Side-chain preferences of a nanobody against a bacterial antidote protein

The surface covered by this nanobody was a largely helical patch on a bacterial putative addiction module antidote protein. Aromatic side chains and small alanines gave the patch a nonpolar character, with a histidine and several charged residues alongside them. All structures and binding outcomes described here were predicted by computation, and none came from an experiment.

Target sequence: MNVTTKHDDWLSEQLKDANFAAEYLNAASEDDDPKTYLTALRKVVDARGGMASTAEKAHLSRETLYRTLSTRGNPTIRTLNAVLKATGLKFAVTAH

Starting nanobody sequence: QVQLQESGGGLVQAGGSLRLSCTTSGRTSSLKAMSWFRQAPGEEREFVGAINLSSGFTYYADSVKGRFTISRDNAKNTFYLQMNSLKTEDTAVYYCAATRKNFLVDDEKSFDYWGQGTQVTVSS

Folding the sequences together gives this model.
Amino acid sequence: MNVTTKHDDWLSEQLKDANFAAEYLNAASEDDDPKTYLTALRKVVDARGGMASTAEKAHLSRETLYRTLSTRGNPTIRTLNAVLKATGLKFAVTAH
Amino acid sequence: QVQLQESGGGLVQAGGSLRLSCTTSGRTSSLKAMSWFRQAPGEEREFVGAINLSSGFTYYADSVKGRFTISRDNAKNTFYLQMNSLKTEDTAVYYCAATRKNFLVDDEKSFDYWGQGTQVTVSS
């Protein structure tokens, strides 16, 4: 049995709100390092249904989803869109 | 490099309101987020709320959501914490903090710059 920190519990609860999750990912995308975005995306997946449910909705195996979203992963645009959709989100591009 | 100074603390009765200010100076152009924390005697410092400086998105701890509002005045380099419907458990030293990191998780270790704090006391 794993004991989560108070901070981890707070973040997980906030990420259940779609607007918070979107802003979380948008902030992570501003970092030049793509590992930052993948780490944030894994946290969103964990909070919004989990890896198993997300893999099912995205039509991926759990192993493929886990590997693709790892810090060494490089998801295709198709995979990224499917994962976002499975968690109730979508891409949007804004002017700077 | 970045200096933060809180003001506006004081004594207020429960149910009342108070507005705290955090004035920033120095090399502020690369700051990514501003946050408020508080610490009651004998307790650990706790997150109150934050604003993302790029998007203006604000978010709050559950204990204050709906009662506290963060805003900013860029012309004055000042951030505000409007505290409404105050309760005795809101009594604490309030700190503003800032970070240059791309930060949305509000753990105090991620903040690089801190003010000295301002005391808020809510009496019954």
């Amino acid at each position: 049995m794993n004991v989560t920190t108070k901070h981890d519990d707070w973040l997980s609860e906030q990420l259940k709100d779609a607007n918070f999750a979107a802003e979380y990912l948008n902030a992570a995308s501003e970092d030049d390092d793509p590992k930052t975005y993948l780490t944030a995306l894994r946290k969103v997946v964990d909070a919004r249904g989990g890896m198993a449910s997300t893999a099912e909705k995205a039509h991926l195996s759990r192993e493929t989803l886990y590997r693709t979203l790892s810090t060494r992963g490089n998801p295709t645009i198709r995979t990224l869109n499917a994962v976002l959709k499975a968690t109730g989100l979508k891409f949007a591009v804004t002017a700077h | 490099q970045v200096q933060l100074q809180e003001s506006g603390g004081g004594l207020v009765q429960a149910g009342g309101s108070l507005r705290l200010s955090c004035t920033t100076s120095g090399r502020t152009s690369s700051l990514k987020a501003m946050s408020w924390f508080r610490q009651a005697p004998g307790e650990e410092r706790e997150f109150v709320g934050a604003i993302n400086l790029s998007s203006g998105f604000t978010y709050y701890a559950d204990s204050v959501k709906g009662r506290f509002t963060i805003s900013r005045d860029n012309a004055k380099n000042t951030f505000y914490l409007q505290m409404n419907s105050l309760k005795t458990e809101d009594t604490a030293v309030y700190y503003c903090a800032a970070t240059r990191k791309n930060f949305l998780v509000d753990d105090e270790k991620s903040f690089d710059y801190w003010g000295q704090g301002t005391q808020v006391t809510v009496s019954s």

Residues were numbered sequentially along each chain, without an antibody numbering scheme. In the starting model, the binder's CDR2 loop placed Phe57 against target Phe20 and Glu23, and Tyr59 against target Trp10 and Phe20, while its Ser54 and Ser55 formed hydrogen bonds with target Glu30 and Glu23, respectively. In CDR3, Leu104 lay against target Glu23, Tyr24 and Ala27, and Val105 and Asp107 met target His7. Binder Asp106 and the framework residue Phe47 both touched target Trp10. Each step compared a variant with the parent, meaning the best design up to that point.

The first step, Ser55Phe, replaced the CDR2 serine that was hydrogen-bonded to target Glu23. The calculation disfavored the substitution, and the starting design remained the parent. The variant could not be placed reliably on the target. A phenyl ring cannot supply the serine's hydrogen bond, and its bulk may have been hard to accommodate beside an acidic side chain.

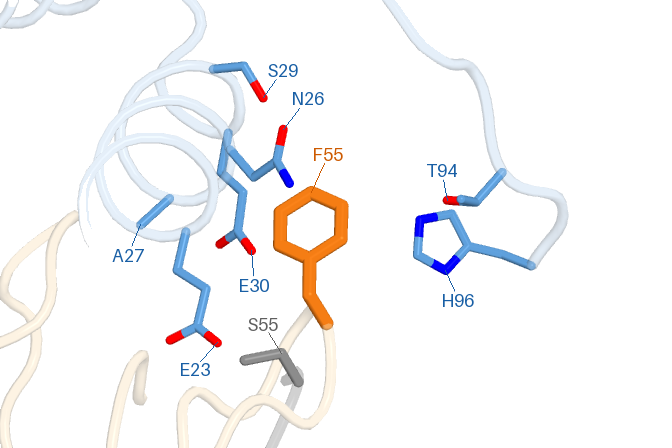
Ser55Phe near target Glu23, Ala27 and Glu30, with the old side chain in gray, the new one in orange and target residues in blue. These views use one predicted model apiece and draw its polar contacts as dashes; the discussion ignores those that don't recur across predictions.

Tyr59Trp enlarged the CDR2 aromatic residue that rested on target Trp10 and Phe20. This variant was strongly favored by the calculation and became the parent. Trp59 touched the same target residues as the tyrosine had, so the gain probably came from the broader indole ring covering an existing nonpolar site more fully.

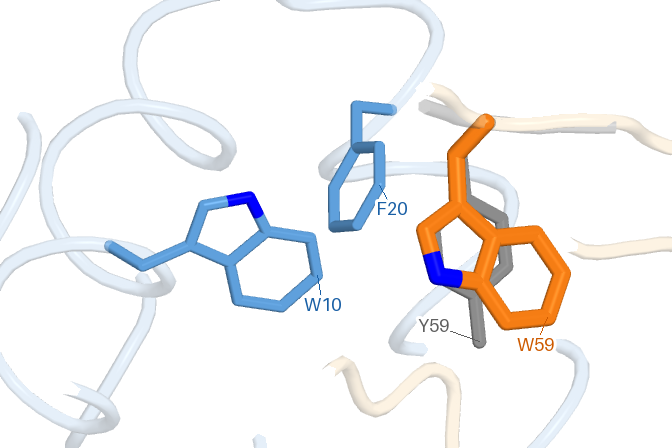
Tyr59Trp beside target Trp10 and Phe20.

Asp106Ile altered a CDR3 residue that, in the new parent, formed a hydrogen bond with target His7 and lay against target Trp10. It was disfavored and was not retained. Isoleucine contacted both residues but made no hydrogen bond, suggesting that nonpolar contact did not repay the loss of the polar interaction.

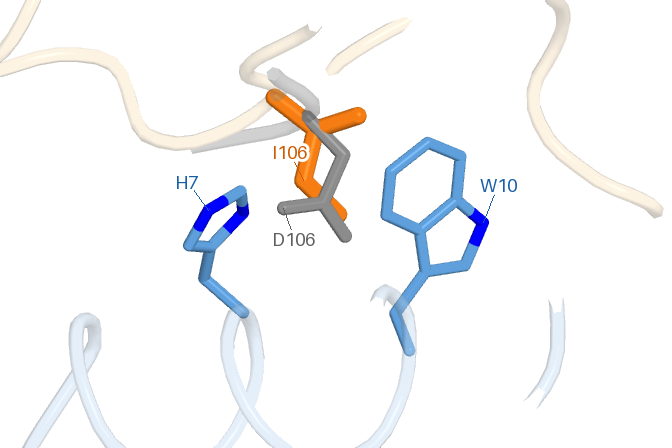
Asp106Ile with target His7 and Trp10.

At the adjacent position, Asp107Ile replaced an aspartate that touched target His7. The calculation strongly disfavored this variant. Isoleucine still met His7, but the binder shifted on the target. Binder Val105 moved from target His7 to Tyr24 and Ala28, binder Phe103 left target Ala28 and Thr36, and binder Asn102 gained a hydrogen bond to the backbone of target Ala27. The aspartate may therefore have helped to position the whole loop.

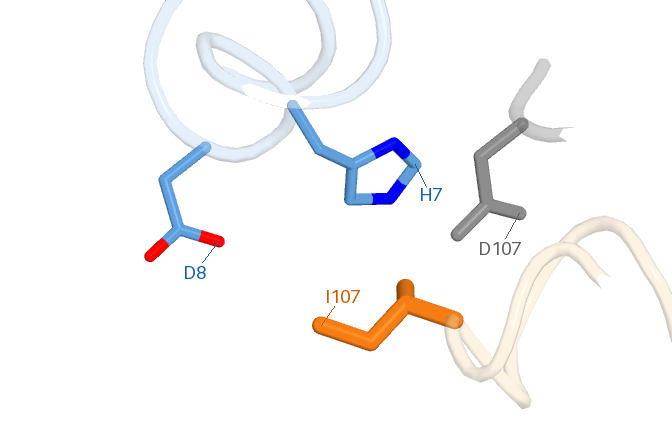
Asp107Ile near target His7 and Asp8, with the parent superimposed on the variant's pose.

Phe57Ile exchanged the CDR2 ring lying against target Phe20 and Glu23 for a branched aliphatic side chain. The substitution was strongly disfavored. No dependable binding geometry emerged, but a reasonable inference was that hydrophobicity alone could not replace the reach and flat face of the phenyl ring.

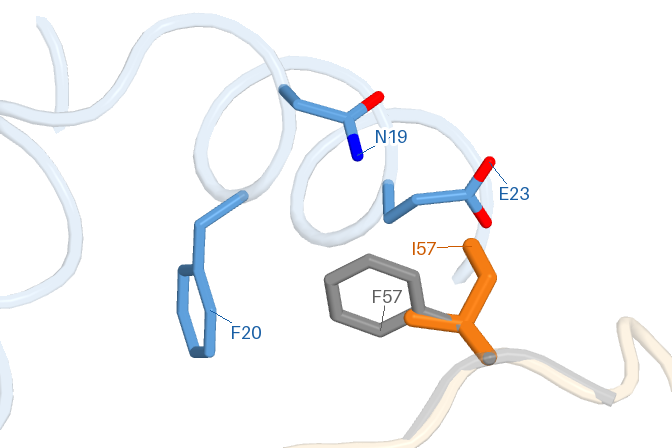
Phe57Ile superimposed on the parent's pose, with target Asn19, Phe20 and Glu23.

Leu104Pro changed the CDR3 leucine that sat against target Phe20, Glu23 and Tyr24 in the parent. The calculation disfavored it by a wide margin and left the arrangement of the complex uncertain. Proline is shorter than leucine and restricts the backbone, so it could have both removed packing and distorted the loop.

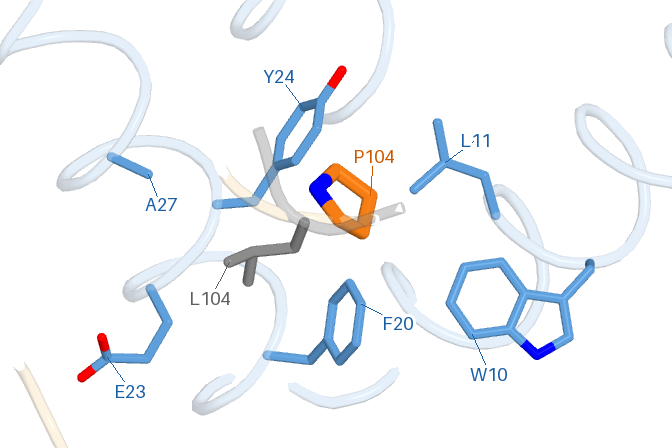
Leu104Pro among target Phe20, Glu23, Tyr24 and Ala27.

Asp107His put an imidazole in place of the CDR3 carboxylate next to target His7. It, too, was strongly disfavored. The new histidine maintained contact with target His7, whereas binder Val105 lost it. Since both a polar and a nonpolar replacement fared poorly, the small size or negative charge of aspartate seemed to matter more than contact as such.

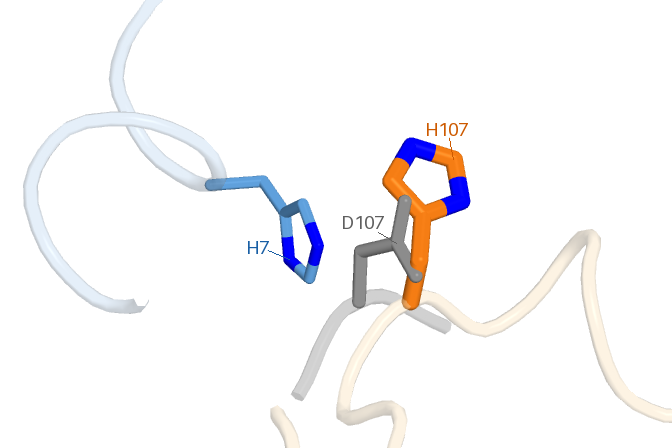
Asp107His beside target His7.

Phe103Leu/Asp106Thr combined two CDR3 substitutions. Phe103 had touched target Ala28 and Thr36, while Asp106 had bonded to target His7 and rested on Trp10. The pair was disfavored by the calculation, and the parent stood. Leu103 kept the old contacts and added target Tyr24, and Thr106 lay against His7 and Trp10, hydrogen-bonding to the histidine through both backbone and side chain. Binder Leu104 gained target Ala27, while binder Val105 lost His7. These contacts did not readily explain the result, and neither substitution could be held responsible alone.

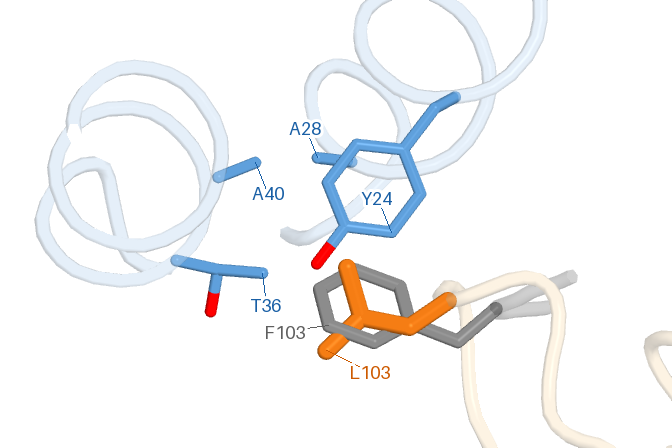
Phe103Leu with target Tyr24, Ala28, Thr36 and Ala40.

Phe57Arg introduced a positive charge where the CDR2 ring had met target Phe20 and Glu23. The calculation strongly favored the parent over this variant, for which it found no reliable placement. Although arginine can pair with glutamate, that possibility apparently did not make up for losing the ring against Phe20.

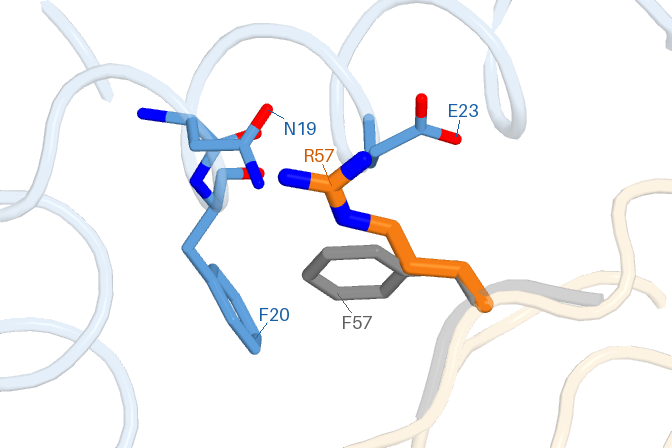
Phe57Arg overlaid on the parent's pose, near target Asn19, Phe20 and Glu23.

Leu104Val shortened the CDR3 side chain in contact with target Phe20, Glu23 and Tyr24. This step was heavily disfavored, and the modelled complex was too uncertain to interpret. Valine branches closer to the backbone and probably could not reach as far across the target helix.

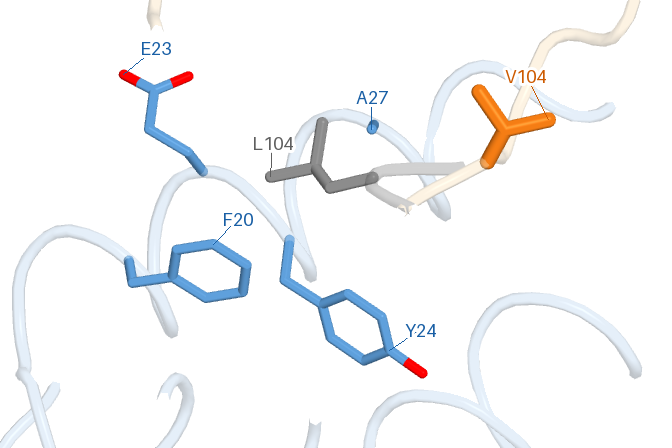
Leu104Val with target Phe20, Glu23, Tyr24 and Ala27.

Leu104Phe placed a larger side chain at the same site, where leucine met target Phe20, Glu23 and Tyr24. Again the calculation strongly disfavored the change. The ring contacted Glu23, Tyr24 and Ala27 of the target but no longer Phe20. Taken with proline and valine, this suggested that the site selected for the shape of leucine as well as its nonpolar character.

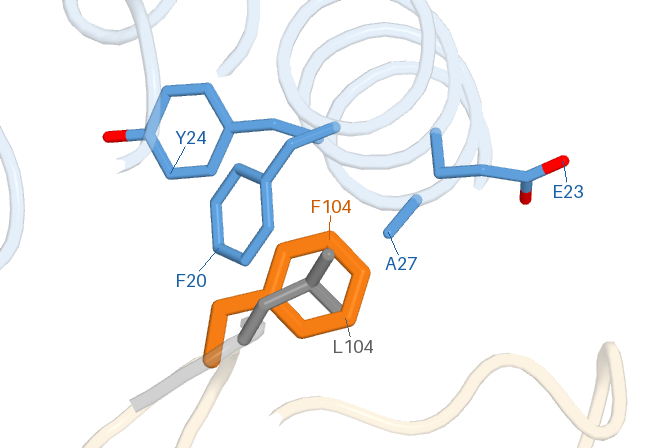
Leu104Phe with target Phe20, Glu23, Tyr24 and Ala27.

Asn52His replaced a CDR2 residue that only grazed target Ala27. The substitution was favored by the calculation and was carried forward with Trp59. His52 packed against Ala27, and CDR3 adjusted as well: Leu104 also reached Ala27, Asn102 formed a hydrogen bond between its backbone and that of target Ala28, and Phe103 traded target Ala28 for Thr39. The ring plausibly filled space over the small alanine, although the changes in CDR3 may have contributed.

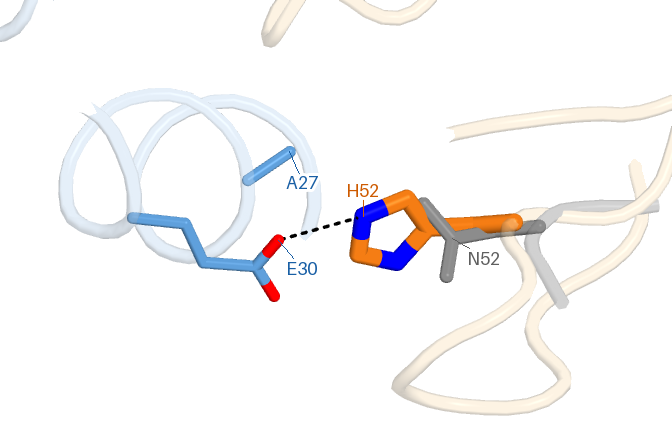
Asn52His beside target Ala27 and Glu30.

Phe57Ile was then made in the His52 parent, where the phenylalanine still rested on target Phe20 and Glu23. As before, it was strongly disfavored and gave no trustworthy model of the complex. The added packing at position 52 evidently did not relieve the need for this ring.

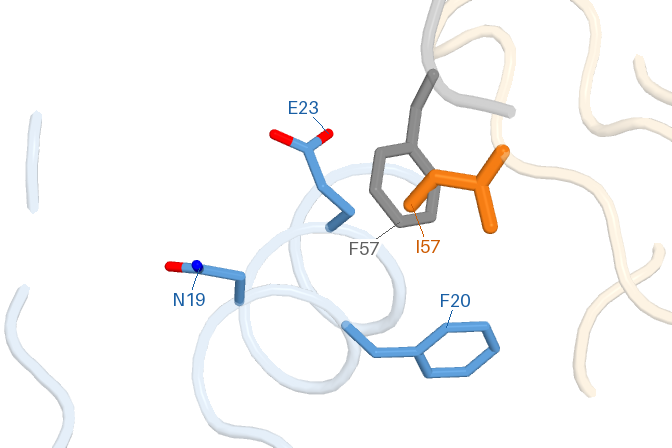
Phe57Ile near target Asn19, Phe20 and Glu23.

Phe57Val put a still smaller side chain in place of the ring contacting target Phe20 and Glu23. The calculation disfavored it by a large margin, and the binder's position was unresolved. Like isoleucine, valine probably left too much of the Phe20 surface uncovered.

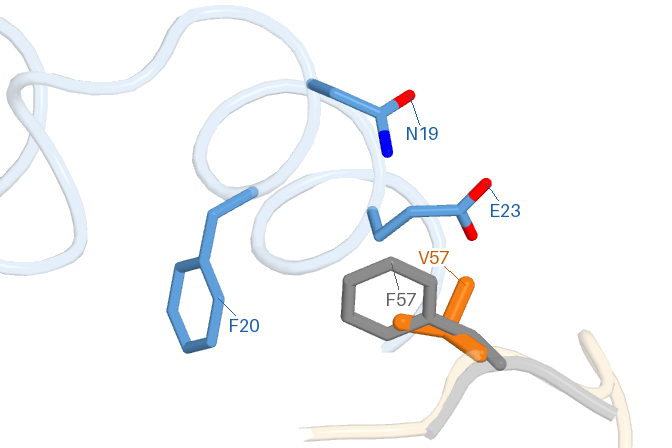
Phe57Val superimposed on the parent's pose, with target Asn19, Phe20 and Glu23.

Phe57Tyr added a hydroxyl to the ring that lay against target Phe20 and Glu23. Even this conservative substitution was strongly disfavored, with no well-defined binding arrangement. Aromatic character was thus not sufficient. The hydroxyl may have lacked room or a hydrogen-bonding partner, though the model could not show which.

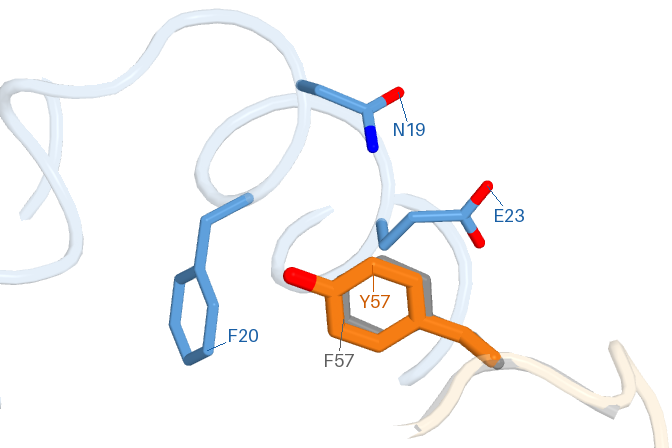
Phe57Tyr overlaid on the parent's pose, beside target Asn19, Phe20 and Glu23.

Phe103Leu/Val105Thr altered two CDR3 residues, the first touching target Tyr24, Thr36, Thr39 and Ala40 and the second target His7. The calculation favored the pair, and this variant became the parent. Leu103 only brushed target Tyr24, and Thr105 scarcely reached target Trp10. Elsewhere, binder framework Glu44 gained a salt bridge with target Lys6, and binder Asp106 packed against His7. Binder Asn102 gained contact with target Ala27 but lost its backbone bond to Ala28 and its packing against Asp31, while binder Leu104 left Ala27. The benefit may have come from a resettling of the interface, and it could not be assigned to either substitution alone.

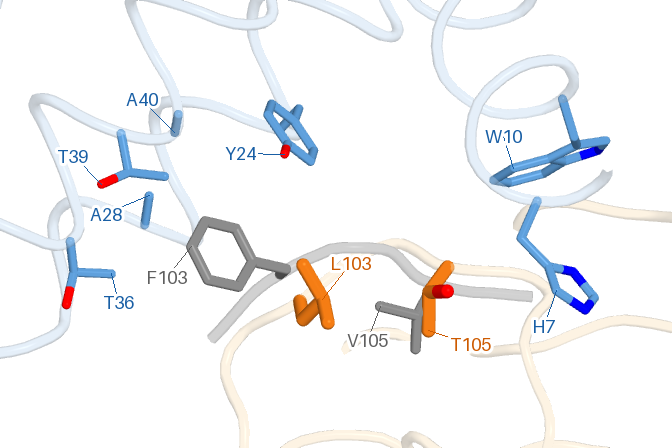
Phe103Leu/Val105Thr with target His7, Trp10, Tyr24, Thr36, Thr39 and Ala40.

Asn102Tyr replaced a CDR3 residue that touched target Ala27 and Glu30 and was hydrogen-bonded to target Asp31. The calculation was essentially indifferent, and the parent was kept. Tyr102 lay against Glu30 and Asp31 without the hydrogen bond. Binder His52 gained a hydrogen bond to Glu30 and binder Leu104 regained Ala27, but the salt bridge to target Lys6 disappeared. The gains and losses appeared to cancel.

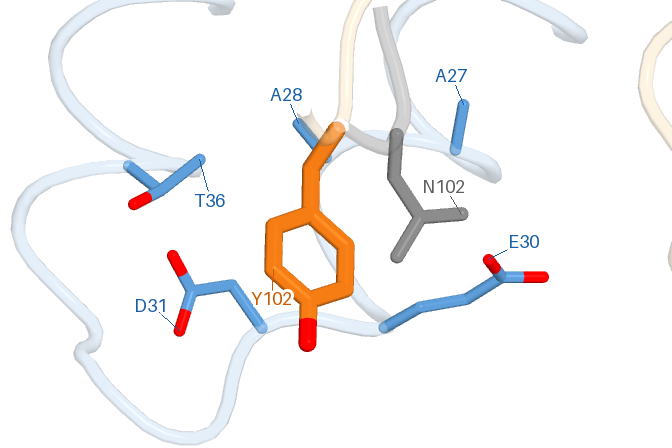
Asn102Tyr near target Ala27, Glu30 and Asp31.

The best design of the series carried Asn52His/Tyr59Trp/Phe103Leu/Val105Thr. It was strongly favored over the starting design by the calculation, and its interface was predicted with confidence.

Final nanobody sequence: QVQLQESGGGLVQAGGSLRLSCTTSGRTSSLKAMSWFRQAPGEEREFVGAIHLSSGFTWYADSVKGRFTISRDNAKNTFYLQMNSLKTEDTAVYYCAATRKNLLTDDEKSFDYWGQGTQVTVSS

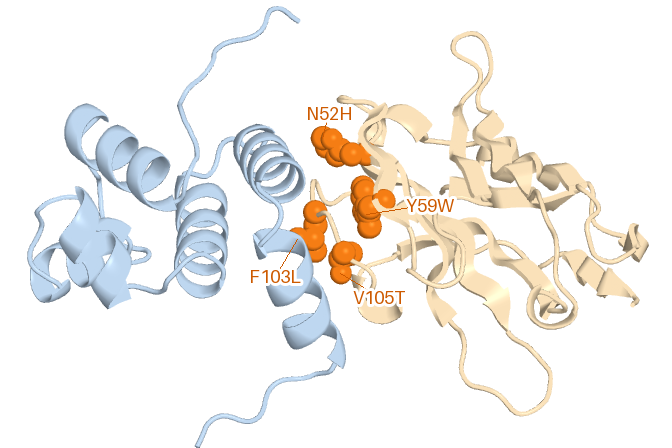
The whole final complex, with the target in pale blue, the binder in pale orange and the side chains that differ from the start as orange spheres.

Overall, the predictions favored a binder that covered target Trp10, Phe20, Glu23 and Tyr24 with closely fitted nonpolar side chains: tryptophan at position 59, phenylalanine at 57 and leucine at 104. Histidine was preferred to asparagine at 52, over target Ala27, and aspartates were preferred at 106 and 107, beside target His7. Leu103 and Thr105 were favored as a pair, while position 102 accepted asparagine or tyrosine about equally. Binder Ser54 and Glu44 supplied polar contacts to target Glu30 and Lys6 in the final model, though neither was varied. The changes to avoid, by these predictions, were a bulky ring in place of Ser55, isoleucine at 106, loss of the aspartate at 107, and departures from Phe57 or Leu104, even to chemically similar residues.